Point mutations in a nanobody designed against a putative endonuclease

The target was a putative endonuclease from Pseudomonadota, possibly one domain of the full protein: MTWLVYLLECADGSYYAGITNRLEHRLEAHNSGEGARYTRSRRPVTVIATQTHSDRSEASKAEARLKRLPRSQKRAFFET

The starting binder was a 124-residue nanobody (VHH): DVQLVESGGGLVQPGGSLRLSCAASGFTIRTAHMGWFRQAPGKEREFIGAINRGVGSPVYAVSEKGRFTISRDNSKNTLYLQMNSLRPEDTAVYYCAARRRKNFLVRYSAMDYWGQGTLVTVSS

In silico complex, binder last:
């Protein structure tokens, strides 16, 4: 089953990273206020990047690497 | 050779509907991130929405507010954009684009292949 690492840009310009196997549903949850506390106060959020993985475990590992990057480097994570 | 060919553009009155098609050749669209973009006169190309590789459901730019629907027909190797409740502000050249890598970035500069575009004019 395909899993995605995703990067959102929030209304205040900050980024939020997560994983999902249903991006449309997850994005709707974020924008309805049911997604995460961080994004609830920073709506609307938009998807700016995704990365495809074969399973949740690989997506989780990639998410951890992405979260450790400084903001200035998070877009570059997706540019290869 | 990879090719994307958009069709279905034209002149439509405000409130009308259009369905755009993007026929792909040279690759299987299920194996790529497939997206729709548009460019209005004097503006940068903007993201409309996409279906990620290996995934069945689309994701949309927030600004579209449910008027546009993206679908994919794997048997015809074709991506679709259904546009409803059209407004003059939707007047633009509409582009199909593909990214054949695992990474997808919604900036137009990160896409691998582009169609030539199809013009949609919304005017009374």
């Amino acid at each position: 089953m395909t899993w995605l690492v995703y990067l959102l840009e929030c209304a205040d310009g900050s980024y939020y990273a997560g994983i999902t196997n249903r991006l449309e549903h997850r994005l709707e949850a974020h924008n309805s206020g049911e997604g995460a506390r961080y994004t609830r106060s920073r709506r609307p959020v938009t998807v700016i990047a995704t990365q495809t993985h074969s399973d949740r475990s690989e997506a989780s590992k990639a998410e951890a690497r992405l979260k450790r990057l400084p903001r200035s480097q998070k877009r570059a994570f997706f540019e290869t | 050779d990879v090719q994307l060919v958009e069709s279905g553009g034209g002149l439509v009155q405000p409130g009308g509907s259009l369905r755009l098609s993007c026929a792909a050749s040279g690759f299987t669209i299920r194996t790529a991130h497939m997206g729709w973009f548009r460019q209005a006169p004097g503006k940068e190309r903007e993201f409309i929405g996409a279906i990620n590789r290996g995934v069945g459901s689309p994701v949309y730019a927030v600004s579209e507010k449910g008027r546009f629907t993206i679908s994919r027909d794997n048997s015809k190797n074709t991506l679709y954009l259904q546009m409803n409740s059209l407004r003059p502000e939707d007047t633009a050249v509409y582009y199909c684009a593909a990214r054949r890598r695992k990474n997808f970035l919604v900036r137009y500069s990160a896409m691998d292949y582009w169609g030539q575009g199809t013009l949609v004019t919304v005017s009374s």

The site centered on a target strand running from T46 to T52. Binder CDR3 paired with its backbone and reached the target's C-terminal residues, R75 to T80, while CDR2 lay against target T2, L4, L23 and the same strand. Numbering is sequential along each chain and follows no antibody scheme. All structures and binding effects came from computation, not experiment. Each design carried one mutation on the incumbent, the best design up to that point.

The first design introduced Y108E in CDR3, where the tyrosine had no persistent contact with the target. Predicted binding was improved, and this design became the incumbent. E108 had no persistent contact either, but neighboring binder R107 gained a salt bridge with target E79. The effect was probably indirect, through the positioning of that arginine.

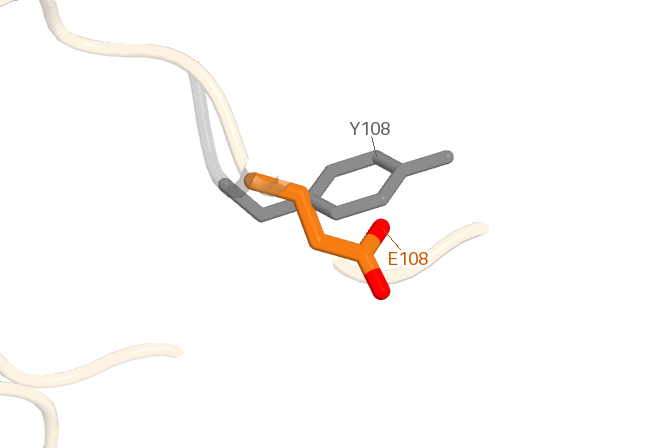
Y108E, with the old side chain in gray and the new one in orange; target residues are blue in close-ups, but none is near enough to appear here. Dashes in these pictures mark polar contacts in a single prediction; the description keeps to bonds found in a majority of the models.

In CDR2, N52L replaced an asparagine that lay against target L4 and T50 and hydrogen-bonded to T50. The mutation was predicted to stabilize the complex and was kept. L52 rested on T50 without the hydrogen bond. Nearby CDR2 residues let go of target T2 and T52, while binder R99 gained hydrogen bonds to the backbone of target F78 and E79. A nonpolar side chain of this length may suit the largely hydrophobic surface around T50.

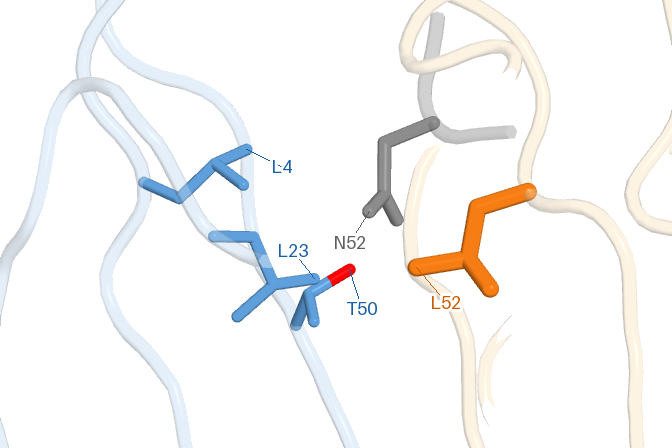
N52L beside target L4, L23 and T50.

L52D then exchanged that leucine, in contact with target T50, for aspartate. Predicted binding was sharply reduced, and leucine stayed. D52 found no steady partner, and binder L105 lost touch with target R75. A short, charged side chain is costly to remove from water and probably gained nothing in return on this surface.

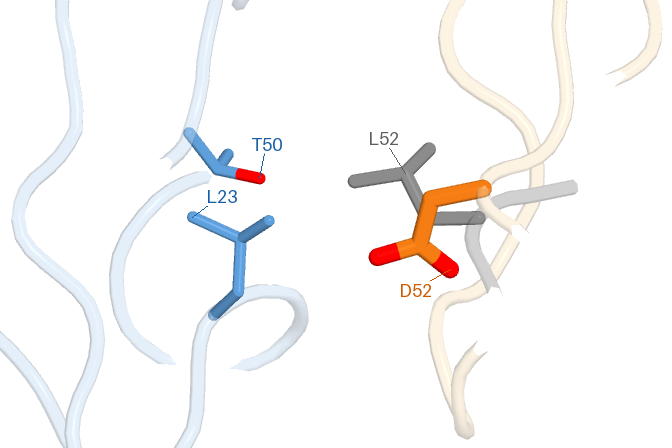
L52D with target L23 and T50.

F104I altered a CDR3 residue that rested on target A49 and T50 and shared a backbone hydrogen bond with T50. It was predicted to destabilize the complex severely and was dropped. No reliable binding pose emerged, so contacts could not explain the result. Possibly the branched isoleucine could not cover the strand as a flat ring did.

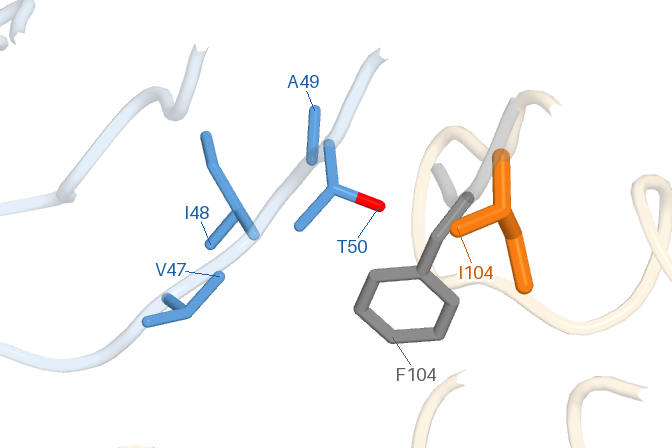
F104I along target V47, I48, A49 and T50.

The adjacent binder residue was changed by N103I. The asparagine had touched target Q51, F78 and T80 and formed hydrogen bonds with T80, including its backbone. Predicted binding fell far below that of the incumbent, which was retained. The complex could not be modelled with confidence, although the loss of an amide able to bond to the target's chain end is a plausible cause.

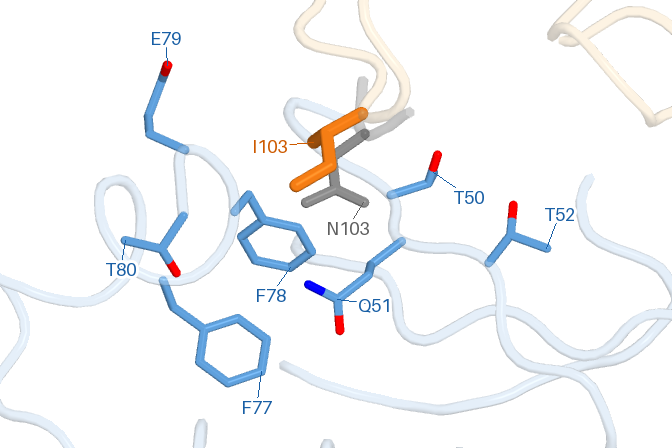
N103I amid target T50 to T52 and F77 to T80.

P58T replaced a CDR2 proline that made no lasting target contact. This mutation improved predicted binding and joined Y108E and N52L in the incumbent. T58 hydrogen-bonded to target E24 through both its backbone and its side chain, although binder L52 eased away from target T50. Threonine offers a hydroxyl and a backbone NH, both absent from proline, and these donors probably suited the acidic E24.

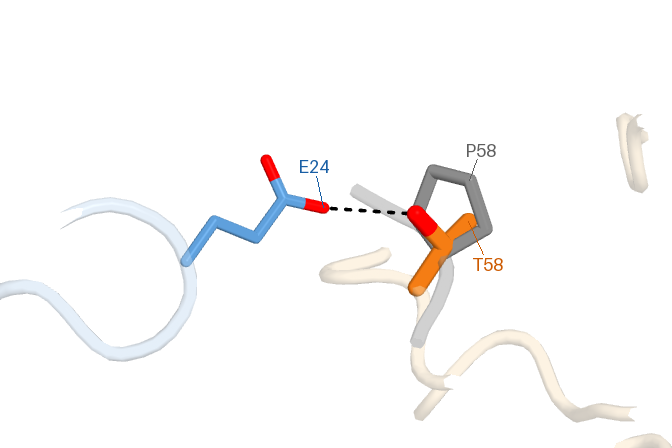
P58T next to target E24.

L105F put an aromatic ring where the binder's leucine lay against target R75, F78 and E79. The design was set aside, with predicted binding greatly reduced. F105 kept those partners and added target A49, but binder N103 lost its contact and hydrogen bond with target T80, and binder V106 lost its backbone hydrogen bond to R75. The larger side chain seems to have gained contact by displacing its neighbors.

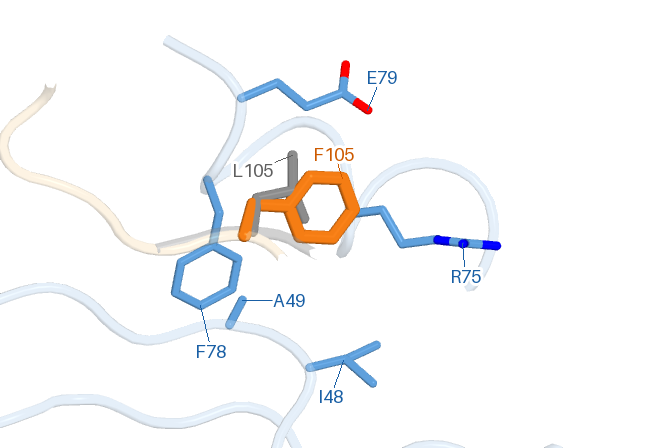
L105F with target I48, A49, R75, F78 and E79.

In CDR1, R30S removed an arginine that had no regular partner on the target. Predicted binding was essentially unchanged, and the incumbent kept R30. The serine also stayed out of contact, suggesting that neither charge nor size mattered much at this position.

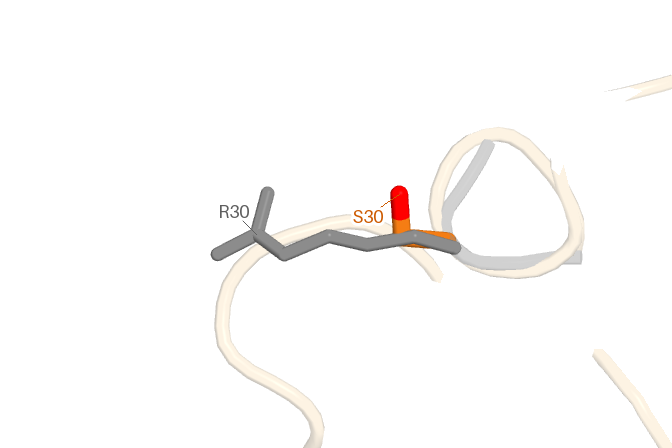
R30S, with no target residue close enough to be drawn.

F104T placed a small polar residue where the binder's phenylalanine now covered target I48, A49 and T50 and paired with the T50 backbone. A large destabilization was predicted, so F104 remained. T104 preserved the backbone pairing, touched T50 and added a hydrogen bond to it. However, binder L105 came away from target R75 and F78, and binder V106 lost its bond to R75. The ring probably both covered the strand and supported the following loop residues, roles that an extra hydrogen bond could not fill.

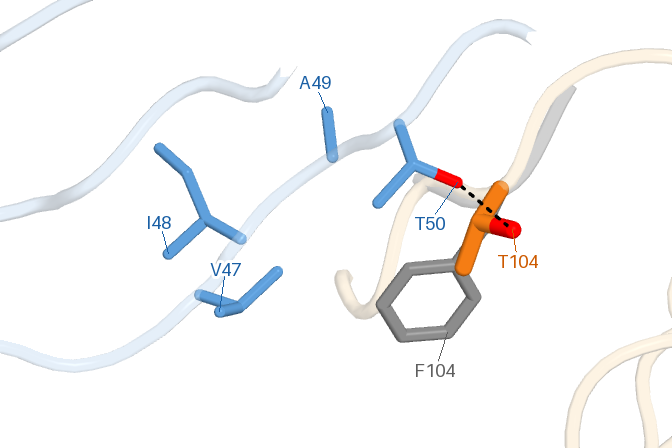
F104T against target V47 to T50.

L105E introduced a negative charge in place of the leucine that contacted target R75, F78 and E79. The predicted stability of the complex was about the same, and the mutation was not adopted. E105 formed a salt bridge with R75, while the bridge from binder R107 to E79 and the bond from binder V106 to R75 disappeared. The new charge pair apparently offset these losses and the leucine's packing.

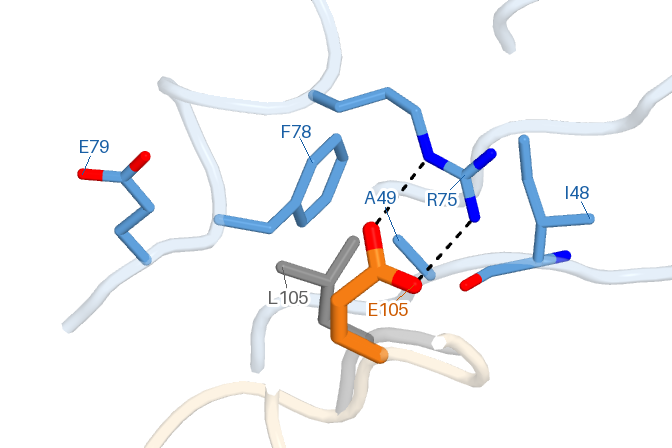
L105E near target I48, A49, R75, F78 and E79.

L105V shortened the same leucine, again starting from its contacts with target R75, F78 and E79. Predicted binding dropped steeply, leaving the incumbent in place. V105 touched F78 and E79 but not R75. Binder R99 lost its bonds to the target backbone, and binder N103 traded its hydrogen bond to target T80 for one to the F78 backbone. Valine was probably too short to engage R75, which leucine and glutamate both reached.

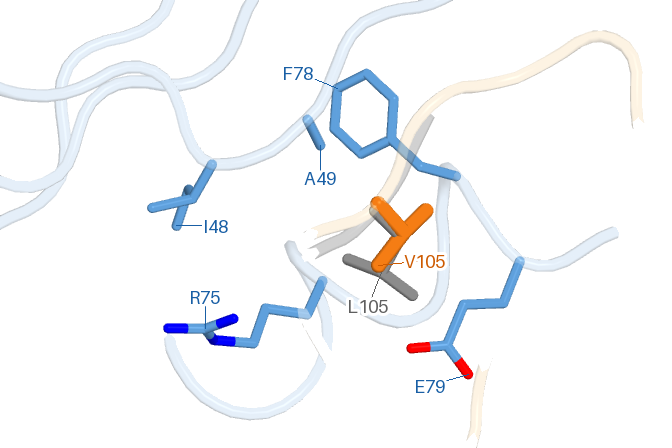
L105V shown with target I48, A49, R75, F78 and E79.

R101S changed a CDR3 arginine that only grazed target E79 and T80. It reduced predicted binding and was not carried forward. S101 hydrogen-bonded to the T80 backbone, binder K102 gained backbone bonds to target T52, and binder L52 returned to target T50. Meanwhile, binder N103 lost its hold on target Q51 and T80. The loop appeared to have shifted, with the loss at N103 outweighing the gains.

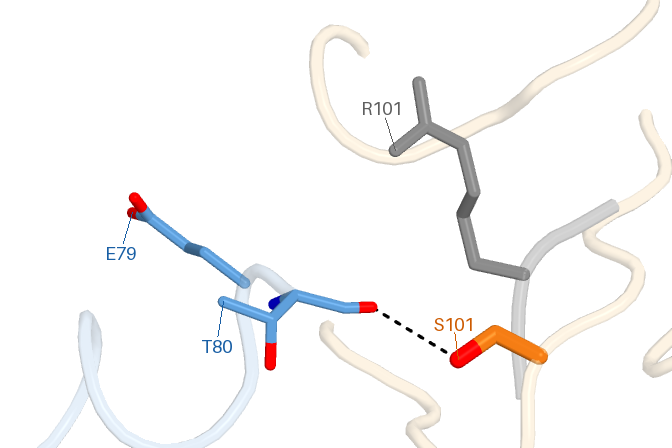
R101S beside target E79 and T80.

N103M substituted a flexible nonpolar chain for the asparagine that sat among target Q51, F78 and T80 and hydrogen-bonded to T80. The complex was predicted to be far less stable, and the design was discarded. Its pose was too uncertain for contacts to be assigned. As with isoleucine, the result suggested that hydrophobic bulk could not replace a compact polar group here.

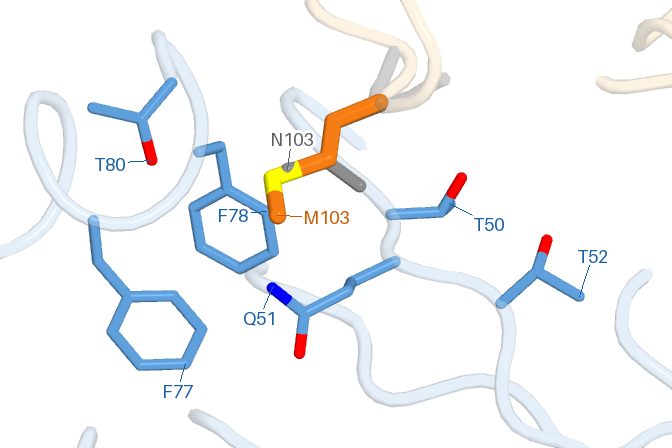
N103M with target T50 to T52, F77, F78 and T80.

With N103Y, the same asparagine, in contact with target Q51, F78 and T80, gave way to a ring bearing a hydroxyl. Predicted binding was much reduced, and N103 was retained. Y103 touched the same residues and paired with T80 backbone to backbone, but the side-chain hydrogen bond was gone. Binder L105 also lost target F78, and binder V106 its bond to target R75. Tyrosine was likely too large to reproduce the amide's geometry without disturbing the loop.

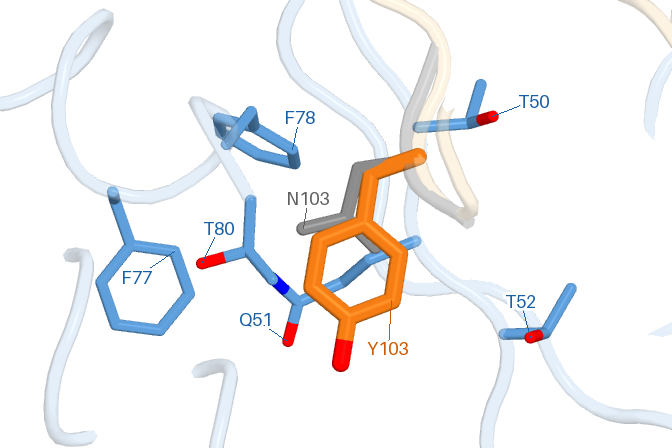
N103Y among target T50 to T52, F77, F78 and T80.

V106L lengthened a CDR3 residue that leaned on target I48 and used its backbone to hydrogen-bond with target I48 and R75. The mutation was predicted to be roughly neutral, so the incumbent stood. L106 kept the packing and backbone pairing with I48. The R75 bond lapsed, as did contacts from binder V62 to target T46 and from binder R107 to R75. Preserving the interaction with I48 may have been what mattered most.

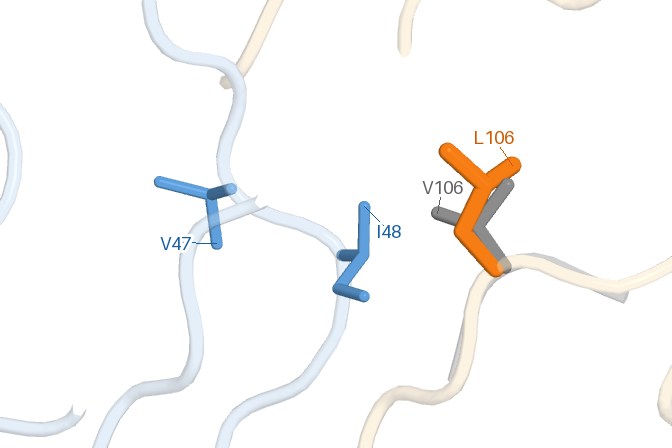
V106L alongside target V47 and I48.

L52V put a shorter, beta-branched residue in place of the CDR2 leucine, which in this incumbent only brushed target L23 and T50. It was predicted to destabilize the complex markedly and was rejected. V52 made no sustained target contact, and binder T58 lost its side-chain hydrogen bond to target E24. Despite its light contact, leucine may have helped hold CDR2 in position, and hydrophobicity alone did not appear sufficient.

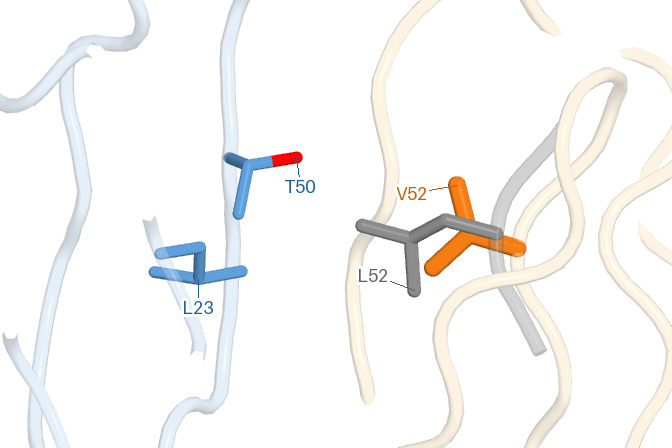
L52V near target L23 and T50.

V59Y enlarged a CDR2 valine that rested against target V47. Predicted binding was heavily reduced, and valine was kept. Y59 reached target L23 as well as V47, and binder L52 gained contact with target L4 and T50. However, binder F104 separated from target A49 and T50, and binder V62 from target T46. The added bulk probably shifted the binder away from its fit on the central strand.

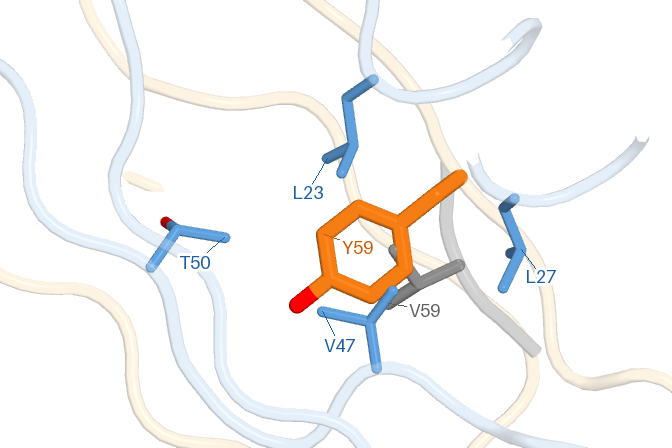
V59Y with target L23, L27, V47 and T50.

The best design overall combined Y108E, N52L and P58T, with a confidently modelled interface and predicted binding greatly improved over the start: DVQLVESGGGLVQPGGSLRLSCAASGFTIRTAHMGWFRQAPGKEREFIGAILRGVGSTVYAVSEKGRFTISRDNSKNTLYLQMNSLRPEDTAVYYCAARRRKNFLVRESAMDYWGQGTLVTVSS

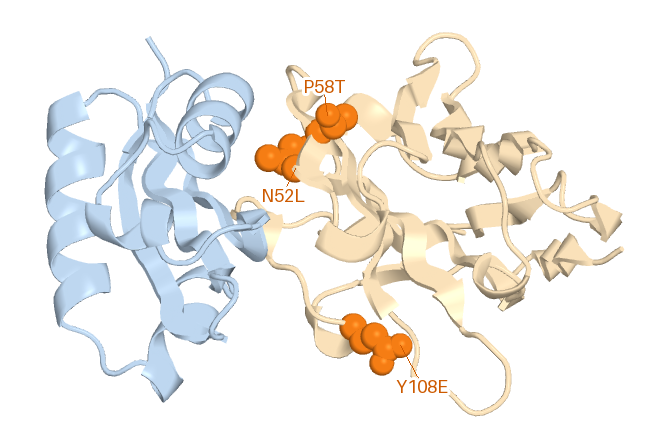
The whole final complex, with the target in pale blue, the binder in pale orange and the side chains that differ from the start as orange spheres.

Taken together, the predictions favored a binder whose CDR3 residues 103 to 106 paired with the target strand at I48 and T50 while engaging the target's C-terminal residues. They favored a compact amide at binder position 103 to bond with target T80, and an aromatic ring at 104 to cover the strand. Position 105 called for a medium-length side chain reaching target R75, either leucine for packing or glutamate for a salt bridge, while 106 accepted valine or leucine against target I48. Around this core, binder R99 bonded to the target backbone, arginine was preferred to serine at 101, and glutamate at 108 accompanied a salt bridge from binder R107 to target E79.

In CDR2, the predictions favored leucine at 52, a hydrogen-bond donor such as threonine at 58 facing target E24, and a small hydrophobic residue at 59 against target V47. They disfavored nonpolar or aromatic replacements at 103, smaller branched residues at 104, valine or aspartate at 52, and valine at 105. Aromatic rings at 59 and 105 were also disfavored, as each added local contact while loosening the contacts of CDR3 with the target elsewhere.